The chemical problem at this site was to cover a surface that mixes polar and greasy groups. The target, an Activator of Hsp90 ATPase homologue 1/2-like C-terminal domain-containing protein from Pseudomonadota, offered a helix lined with small and charged residues next to strands bearing aromatic rings and a methionine. Any partner had to bury nonpolar surface without stranding polar groups away from water.

Target sequence: MTSMTLVRQIAARPALVFDAMTTPEGIASWWGPDEGPVLLAETDVRVGGSFRVRFRMLDGTEHESEGRYLEVIRPERIVMSWRWTENGETDEGDEESRIEIGLRPIDSGTELTFTHARLQSEASRASHQDGWRGSLDKLVRHFAQG

Starting binder, a 76-residue minibinder: MTEEEKRLVRDVREFIAYLHEQGNDDLASAIAEELKRIATDESLPPEERLYNAIKKLFRREPWAYMFFLKFLPLKQ

Predicted structure:
Amino acid sequence: MTSMTLVRQIAARPALVFDAMTTPEGIASWWGPDEGPVLLAETDVRVGGSFRVRFRMLDGTEHESEGRYLEVIRPERIVMSWRWTENGETDEGDEESRIEIGLRPIDSGTELTFTHARLQSEASRASHQDGWRGSLDKLVRHFAQG
Amino acid sequence: MTEEEKRLVRDVREFIAYLHEQGNDDLASAIAEELKRIATDESLPPEERLYNAIKKLFRREPWAYMFFLKFLPLKQ
């Protein structure tokens, strides 16, 4: 098992960042590694609640992930299980991983710490790190526009 | 193996080299090592083992597949 962590400073108060990361409308503004659209976002933001997000990349391919909220402390902490869905089924190897999000107030807004843990291989870790880097860069830009 | 399948193997090798050239040694090495780990069916020729490993990797790791697809137009 391996993990990746990214840290970003976001020009918004923690509650706004929390809502961007947990509401369907907010998720639609940043989720995905490129500028392709979020097609579906469903969230039930409570311990035991589920989420599901589907997006399409600029090349036309679609990807979907799902999970359950394990910890929810508004506005400072979200923990959820996570896995890809709707990928090919022939050689399944998808194990649930865990996303941990911390939001700490700072003078300029929020310090976001994004950890994706329980990844099965270094290929998974490295690819998720690059994918989340693209997504979080969109989140930063979303709040910087303003 | 069809010519299309052979091309995929070649394109993935070029993708790994491209990642190194861009300074993304982390992803490049992680993909190469995972392909080596998956490509273990000794009943198959080496290149066919690698083709099967690539298909498995891209199915399990959509980020990696997406980055590969973004690379393809750039190798021109």

All structures and binding changes described here were computed, and none was measured in the lab.

In the starting model, binder helix 2 lay against the target helix between Glu122 and Ser127. Binder helix 4 reached from that helix across to the target's Pro33, Met57 and Trp84, and the binder's loop residues Asn24 and Glu61 supplied hydrogen bonds. Each variant was built on the best design so far and compared with it. Swaps always refer to binder residues.

## Variant 1

The swap p.Phe67Asn replaced a helix 4 ring that rested on the target's Asp130 and Gly131. The predicted outcome was a large loss of affinity, and no reliable complex emerged. Glycine leaves the backbone exposed for a flat ring to cover, which a small polar amide probably could not do.

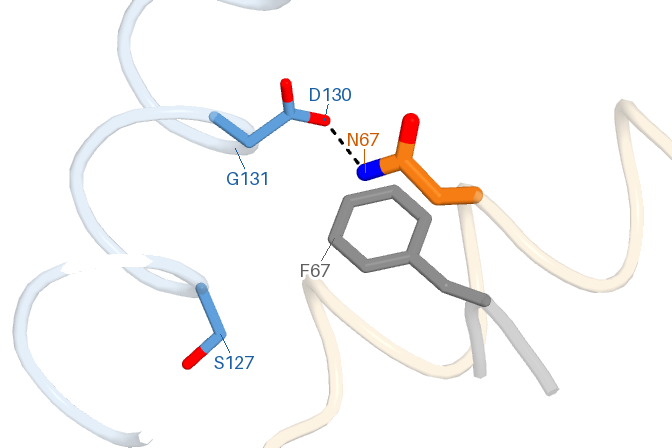
Close-up of p.Phe67Asn, with the old side chain in gray, the new one in orange and the target's Ser127, Asp130 and Gly131 in blue. Here and below, any dashes link polar atoms that lie close in one sampled model; the text counts only contacts that most of the models share.

## Variant 2

In p.Asp26Phe + p.Ala30Phe, both swaps fell in helix 2. Asp26 had formed a salt bridge with the target's Arg125 while sitting near the like charge of Glu122, and Ala30 had touched Glu122 and Ala123. Predicted recognition was far poorer than in the best design so far, with no trustworthy placement. Either the lost salt bridge or crowding between the helices could have been responsible.

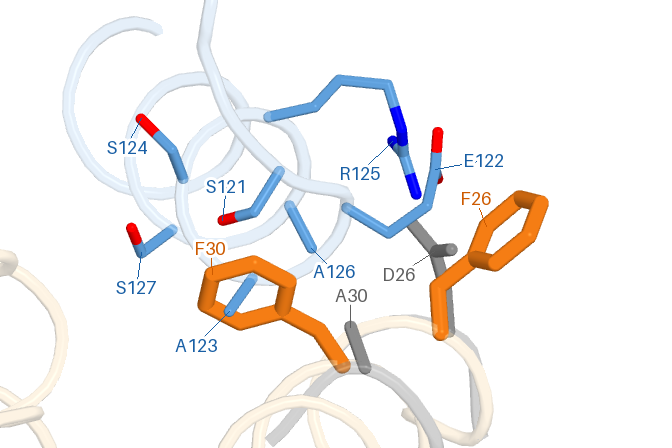
The p.Asp26Phe + p.Ala30Phe variant laid onto the earlier design's pose, beside target residues Ser121 to Ser127.

## Variant 3

The pair p.Arg59Asn + p.Ala64His changed two fringe residues. Arg59 had grazed the target's Asn87, Gly88, Glu89 and Asp91, and Ala64 had brushed Ser127. The variant was expected to bind much less strongly, and its position was uncertain. A positive charge near acidic residues may have mattered, or histidine may have lacked room.

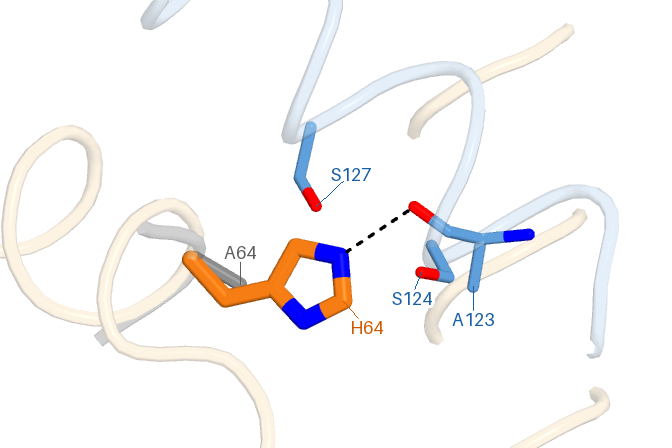
Close-up of p.Ala64His with the target's Ala123, Ser124 and Ser127.

## Variant 4

In p.Leu27Phe + p.Leu57Val, the first leucine had nestled against the target's Ala126 and Ser127, while the second, in helix 3, had only skimmed Ala123. Applied to the best design so far, the pair strongly disfavored predicted binding and left no dependable complex. A ring may have been too bulky at 27, though valine could also have unsettled helix 3.

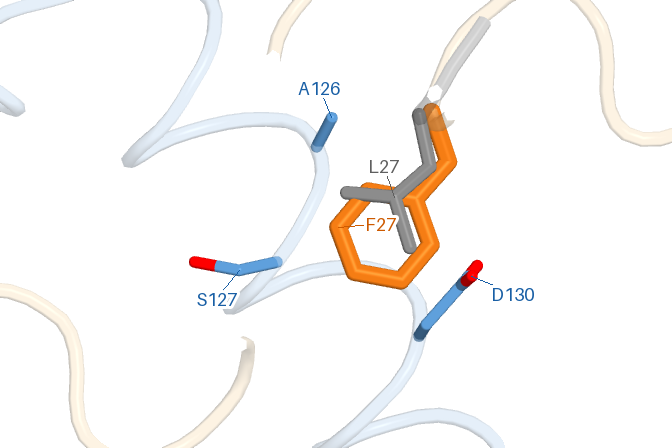
Close-up of p.Leu27Phe with the target's Ala126, Ser127 and Asp130.

## Variant 5

The pair p.Lys56Gly + p.Glu61Val removed a lysine with no lasting target contact and a glutamate that hydrogen-bonded to the target's Ser124 and Ser127. Taken together, the swaps appeared to disfavor binding heavily, and the model could not place the binder with confidence. Valine cannot make those side-chain bonds, and glycine may also have loosened helix 3.

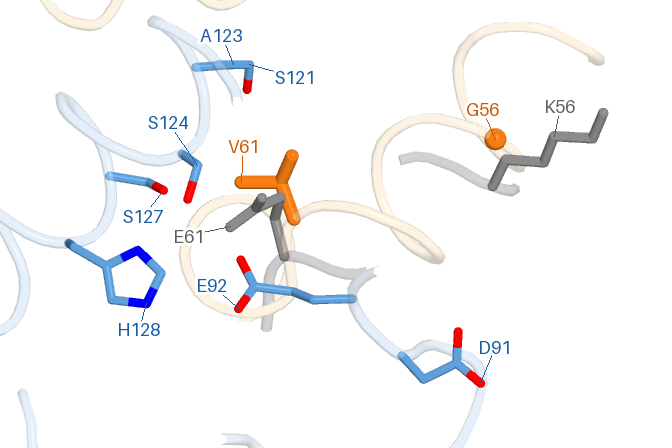
Close-up of p.Lys56Gly + p.Glu61Val, with target residues including Asp91, Glu92, Ser124 and Ser127.

## Variant 6

The single swap p.Leu27Glu put an acid where leucine had covered the target's Ala126 and Ser127. The prediction was a steep fall in affinity, without a credible binding mode. Burying a carboxylate against alanine, close to the target's Asp130, was probably costly.

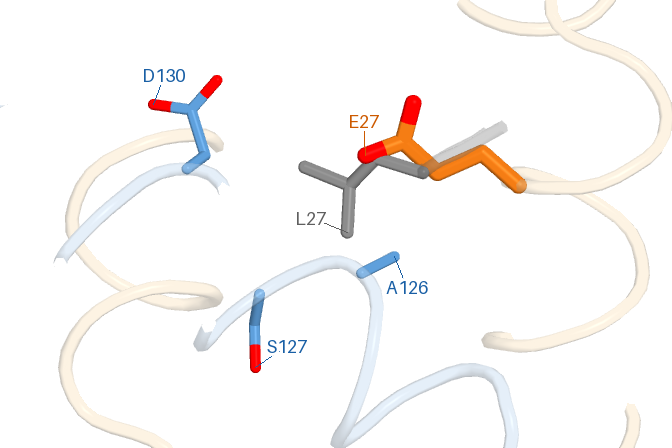
Close-up of p.Leu27Glu with the target's Ala126, Ser127 and Asp130.

## Variant 7

The pair p.Arg59Ser + p.Trp63Leu changed the fringe arginine near the target's Glu89 and Asp91, along with the tryptophan seated among the target's Pro33, Trp84, Ser127, His128 and Gly131. Modelled recognition was far poorer, and the arrangement was unresolved. Leucine may have underfilled this pocket, although loss of the arginine could have contributed.

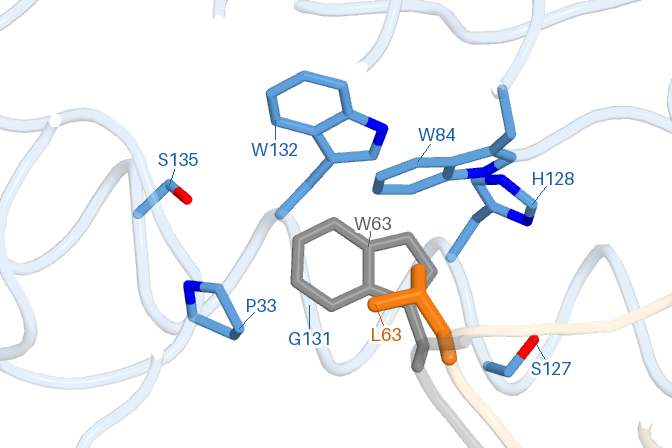
Close-up of p.Trp63Leu, with target residues including Pro33, Trp84, His128 and Gly131.

## Variant 8

In p.Leu57Ile + p.Glu61Lys, the leucine had lightly touched the target's Ala123, and the glutamate had bonded to Ser124 and Ser127. This variant was predicted to bind much less strongly and had no convincing placement. Turning a hydrogen-bond acceptor into a positively charged donor was the likelier cause, but the swaps were not separated.

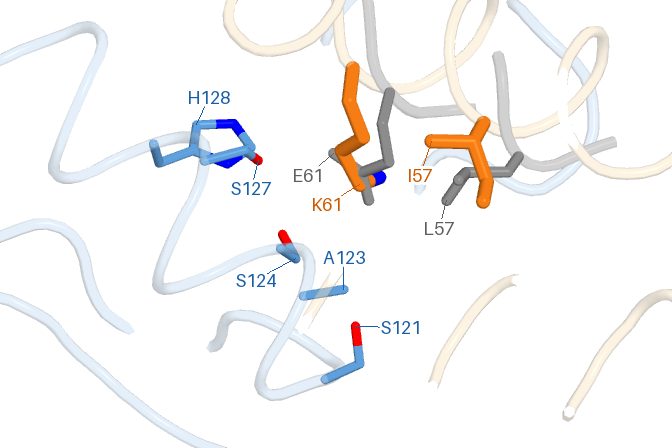
Close-up of p.Leu57Ile + p.Glu61Lys, with target residues including Ala123, Ser124 and Ser127.

## Variant 9

The pair p.Ile38Leu + p.Trp63Phe changed a helix 2 residue with no regular target contact and the ring enclosed by the target's Pro33, Trp84, Ser127, His128 and Gly131. Applied to the best design so far, it favored predicted binding, and both swaps were carried forward. Phe63 kept the same neighbors, while Leu38 stayed off the interface. The smaller ring may have fitted more comfortably, or leucine may have steadied the binder's fold.

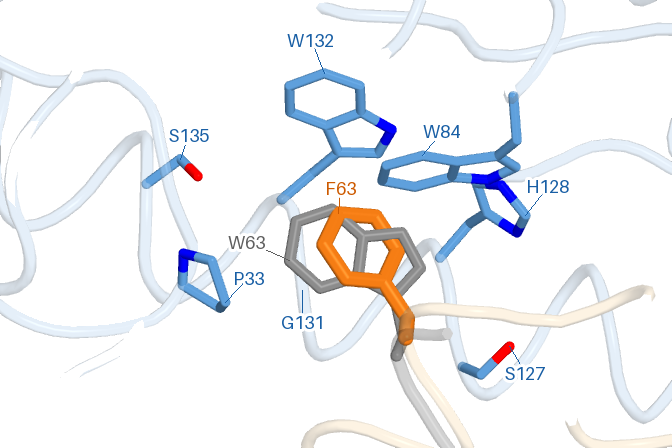
Close-up of p.Trp63Phe, with target residues including Pro33, Trp84, His128 and Gly131.

## Variant 10

In p.Phe67Glu + p.Lys70Asp, two acids replaced the ring over the target's Asp130 and Gly131 and a lysine with no persistent target contact. Together they appeared to disfavor binding sharply, and no reliable complex formed in the model. As with asparagine at 67, the ring's cover was gone, and the added negative charge may also have repelled nearby target aspartates.

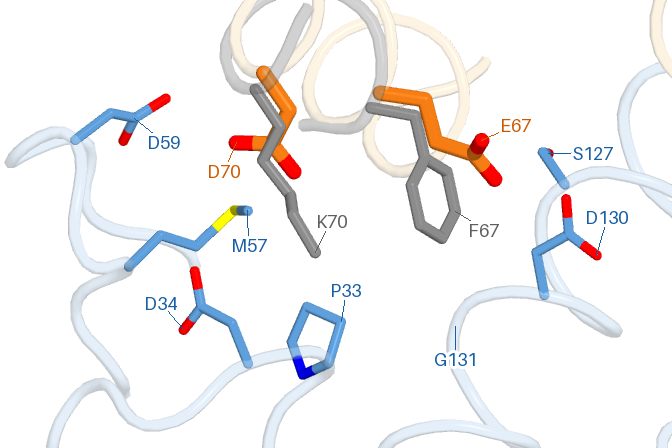
Close-up of p.Phe67Glu + p.Lys70Asp, with target residues including Asp34, Asp59, Asp130 and Gly131.

## Variant 11

The pair p.His20Arg + p.Pro73Lys changed residues in helices 1 and 4, neither of which had consistently touched the target. The predicted outcome was a gain of affinity, and both swaps were kept. Lys73 now lay against the target's Asp59, while Arg20 remained out of contact. Charge attraction or a more regular helix without proline could explain the gain, though a contribution from Arg20 was not excluded.

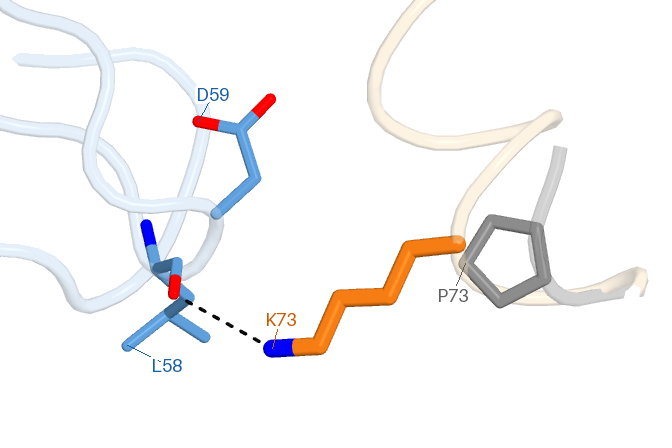
Close-up of p.Pro73Lys with the target's Leu58 and Asp59.

## Variant 12

The swap p.Glu61Leu removed the glutamate, which by this stage lay against and hydrogen-bonded to the target's Ser124 alone. Computed recognition was far poorer than in the best design so far. Leucine touched the target's Ala123 and Ser124 but made no hydrogen bond, suggesting that nonpolar contact could not stand in for the carboxylate.

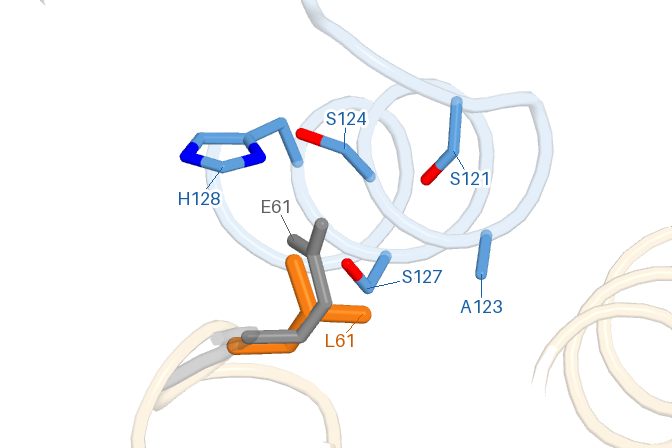
Close-up of p.Glu61Leu, with target residues including Ala123, Ser124 and Ser127.

## Variant 13

With p.Glu61Ser, a short hydroxyl side chain replaced the same partner of the target's Ser124. The variant was expected to bind far less strongly. Ser61 still touched Ser124 and hydrogen-bonded to its backbone, so a hydrogen bond alone was apparently insufficient. Glutamate's reach or charge probably mattered too.

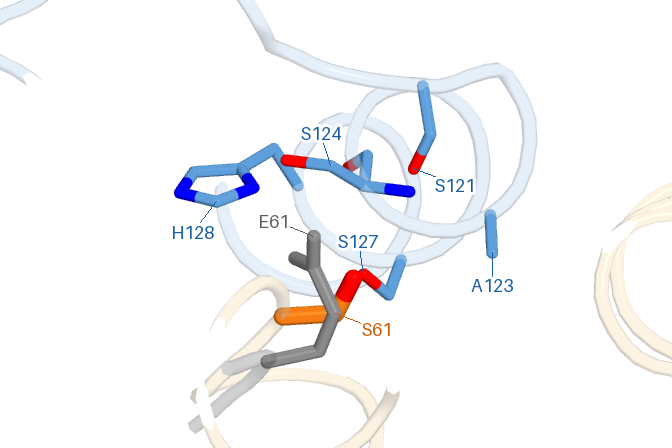
Close-up of p.Glu61Ser, with target residues including Ala123, Ser124 and Ser127.

## Variant 14

The pair p.Arg60Asp + p.Ala64Leu changed an arginine without a stable target contact and the alanine that brushed the target's Ser127. Applied to the best design so far, it greatly disfavored modelled binding and left the placement doubtful. Leucine, like histidine earlier, may have been too large at 64, but the new acid could also have been repelled by the target's Asp91.

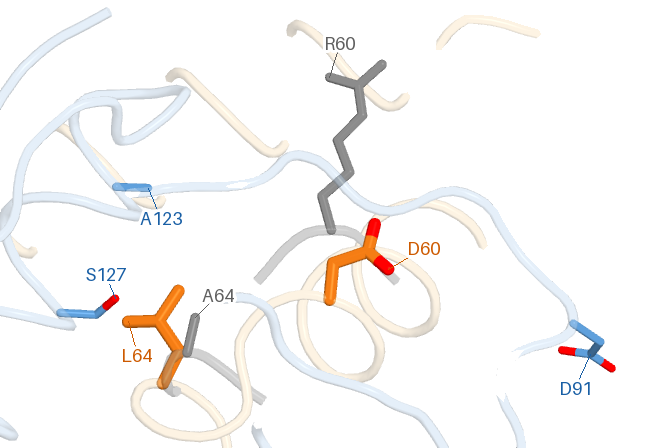
Close-up of p.Arg60Asp + p.Ala64Leu with the target's Asp91, Ala123 and Ser127.

## Variant 15

The swap p.Phe63Glu replaced the ring held among the target's Pro33, Trp84, Ser127, His128 and Gly131. Taken on its own, it appeared to disfavor binding severely, and no dependable complex was found. The likely cost was twofold: aromatic packing was lost, and a charge would have had to shed its water to enter the pocket.

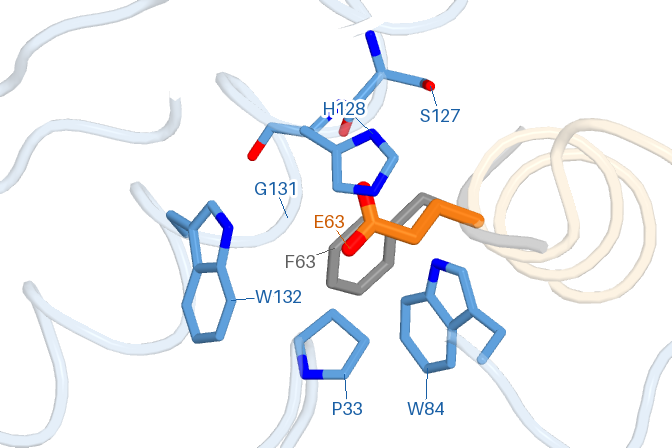
The p.Phe63Glu variant laid onto the earlier design's pose, with target residues including Pro33, Trp84 and His128.

## Variant 16

In p.Leu57Pro + p.Phe63Glu, the same pocket ring was exchanged along with the leucine that skimmed the target's Ala123. The prediction was a large drop in affinity, with no settled binding mode. Proline may have distorted helix 3, but the glutamate had caused a large predicted loss by itself, so proline's effect could not be judged.

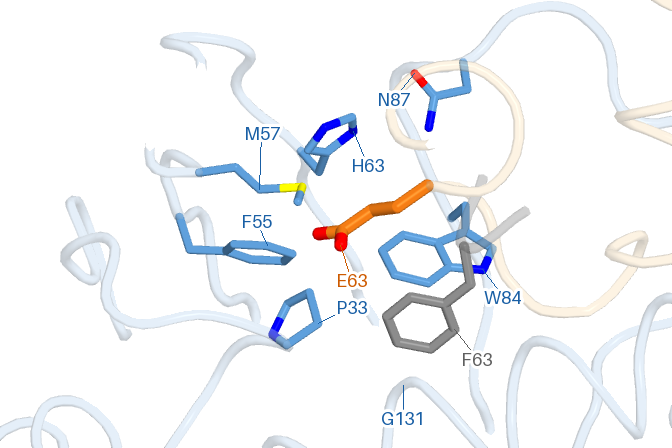
Close-up of p.Phe63Glu in the variant laid onto the earlier design's pose, with target residues including Pro33, Phe55, Met57 and Trp84.

## Variant 17

The swap p.Val12Ala trimmed a helix 1 residue that had no sustained contact with the target. Predicted recognition improved over the best design so far, and the swap was retained. Ala12 was also clear of the interface, so contacts did not explain the gain. Alanine's greater preference for helices may have helped indirectly.

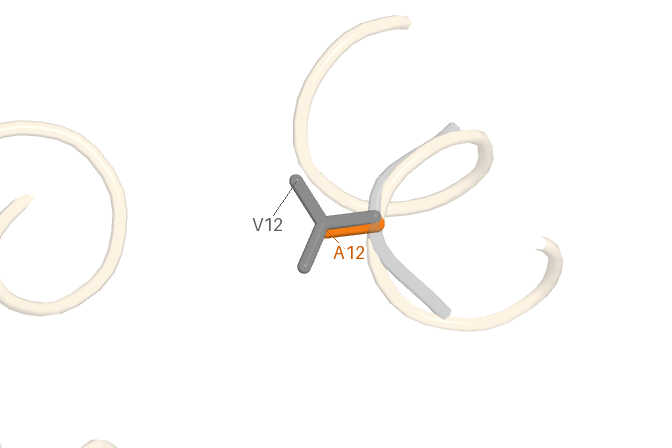
Close-up of p.Val12Ala, with no target residue near enough to be drawn.

## Variant 18

The pair p.Ala30Lys + p.Glu61Phe enlarged the alanine against the target's Glu122 and replaced the glutamate bonded to Ser124. The variant was predicted to bind much less strongly and could not be placed reliably. Loss of the carboxylate fitted the other results at 61, leaving the effect of lysine at 30 unknown.

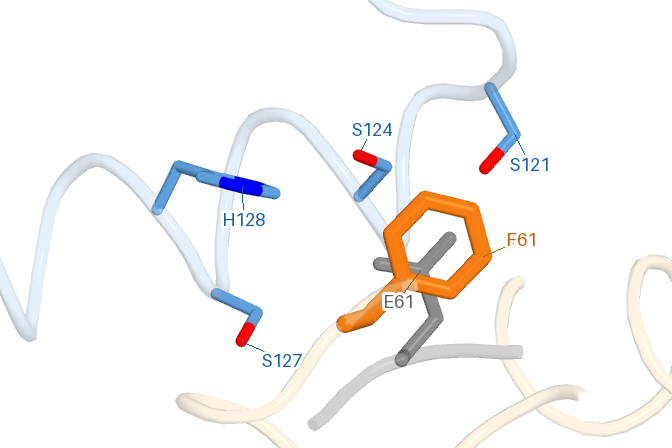
Close-up of p.Glu61Phe with the target's Ser121, Ser124, Ser127 and His128.

## Variant 19

In p.Glu34Asn + p.Met66Ile, the glutamate had rested on the target's Ala123, and the methionine by then lay among the target's Phe55, Met57, His63 and Trp84. Applied to the best design so far, the pair strongly disfavored computed binding and gave no trustworthy complex. Branched isoleucine may have lacked methionine's flexible reach, although asparagine could also have weakened helix 2.

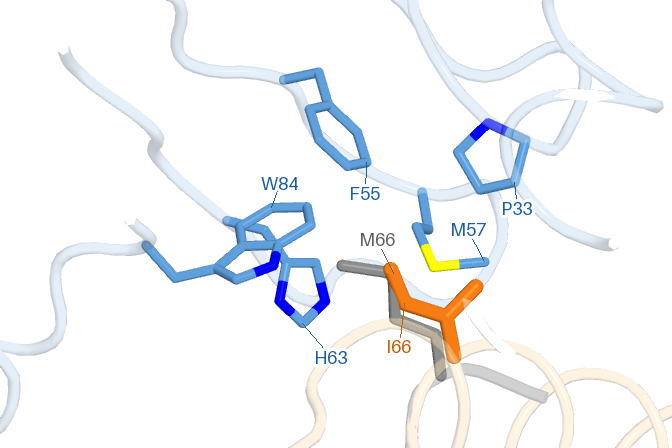
Close-up of p.Met66Ile with the target's Pro33, Phe55, Met57, His63 and Trp84.

## The best design and what the predictions favored

The best design overall was variant 17, carrying p.Val12Ala + p.His20Arg + p.Ile38Leu + p.Trp63Phe + p.Pro73Lys. Its interface was modelled with confidence, and it was predicted to bind far better than the starting design.

Final sequence: MTEEEKRLVRDAREFIAYLREQGNDDLASAIAEELKRLATDESLPPEERLYNAIKKLFRREPFAYMFFLKFLKLKQ

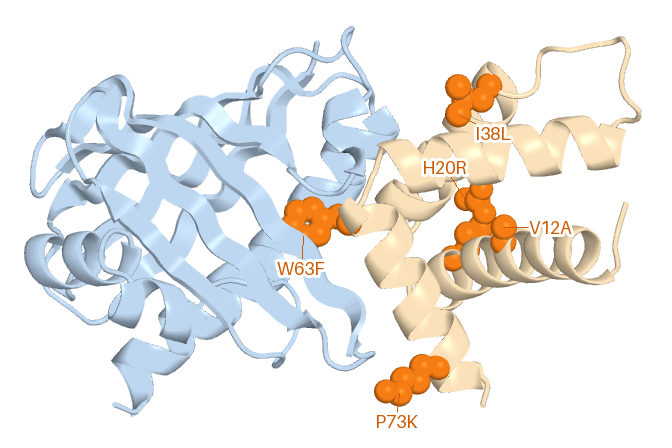
The whole final complex, with the target in pale blue, the binder in pale orange and side chains that differ from the start as orange spheres.

The predictions favored a nonpolar core on binder helix 4. Position 63 suited an aromatic ring in the pocket beside the target's Trp84 and His128, with phenylalanine in the best design. Position 67 suited another ring over the target's Pro33, Asp130 and Gly131. The binder's Pro62 and Met66 extended this core onto the target's strands, although neither was tested alone.

Along the target helix, the predictions favored glutamate at binder position 61, facing Ser124, where every variant with a replacement fared far worse. They also favored leucine at 27, against the target's Ala126 and Ser127. Small residues at 30 and 64 and lysine at 73, beside the target's Asp59, were more tentative preferences drawn from paired swaps. The best design also kept Glu34 against the target's Ala123, the Asn24 hydrogen bond to the target's Asp130 and the Asp26 salt bridge to the target's Arg125.

The clearest changes to avoid, according to the predictions, were an acid at binder position 27 or 63, a small polar side chain at 67, and loss of the glutamate at 61, even to a residue that could still hydrogen-bond.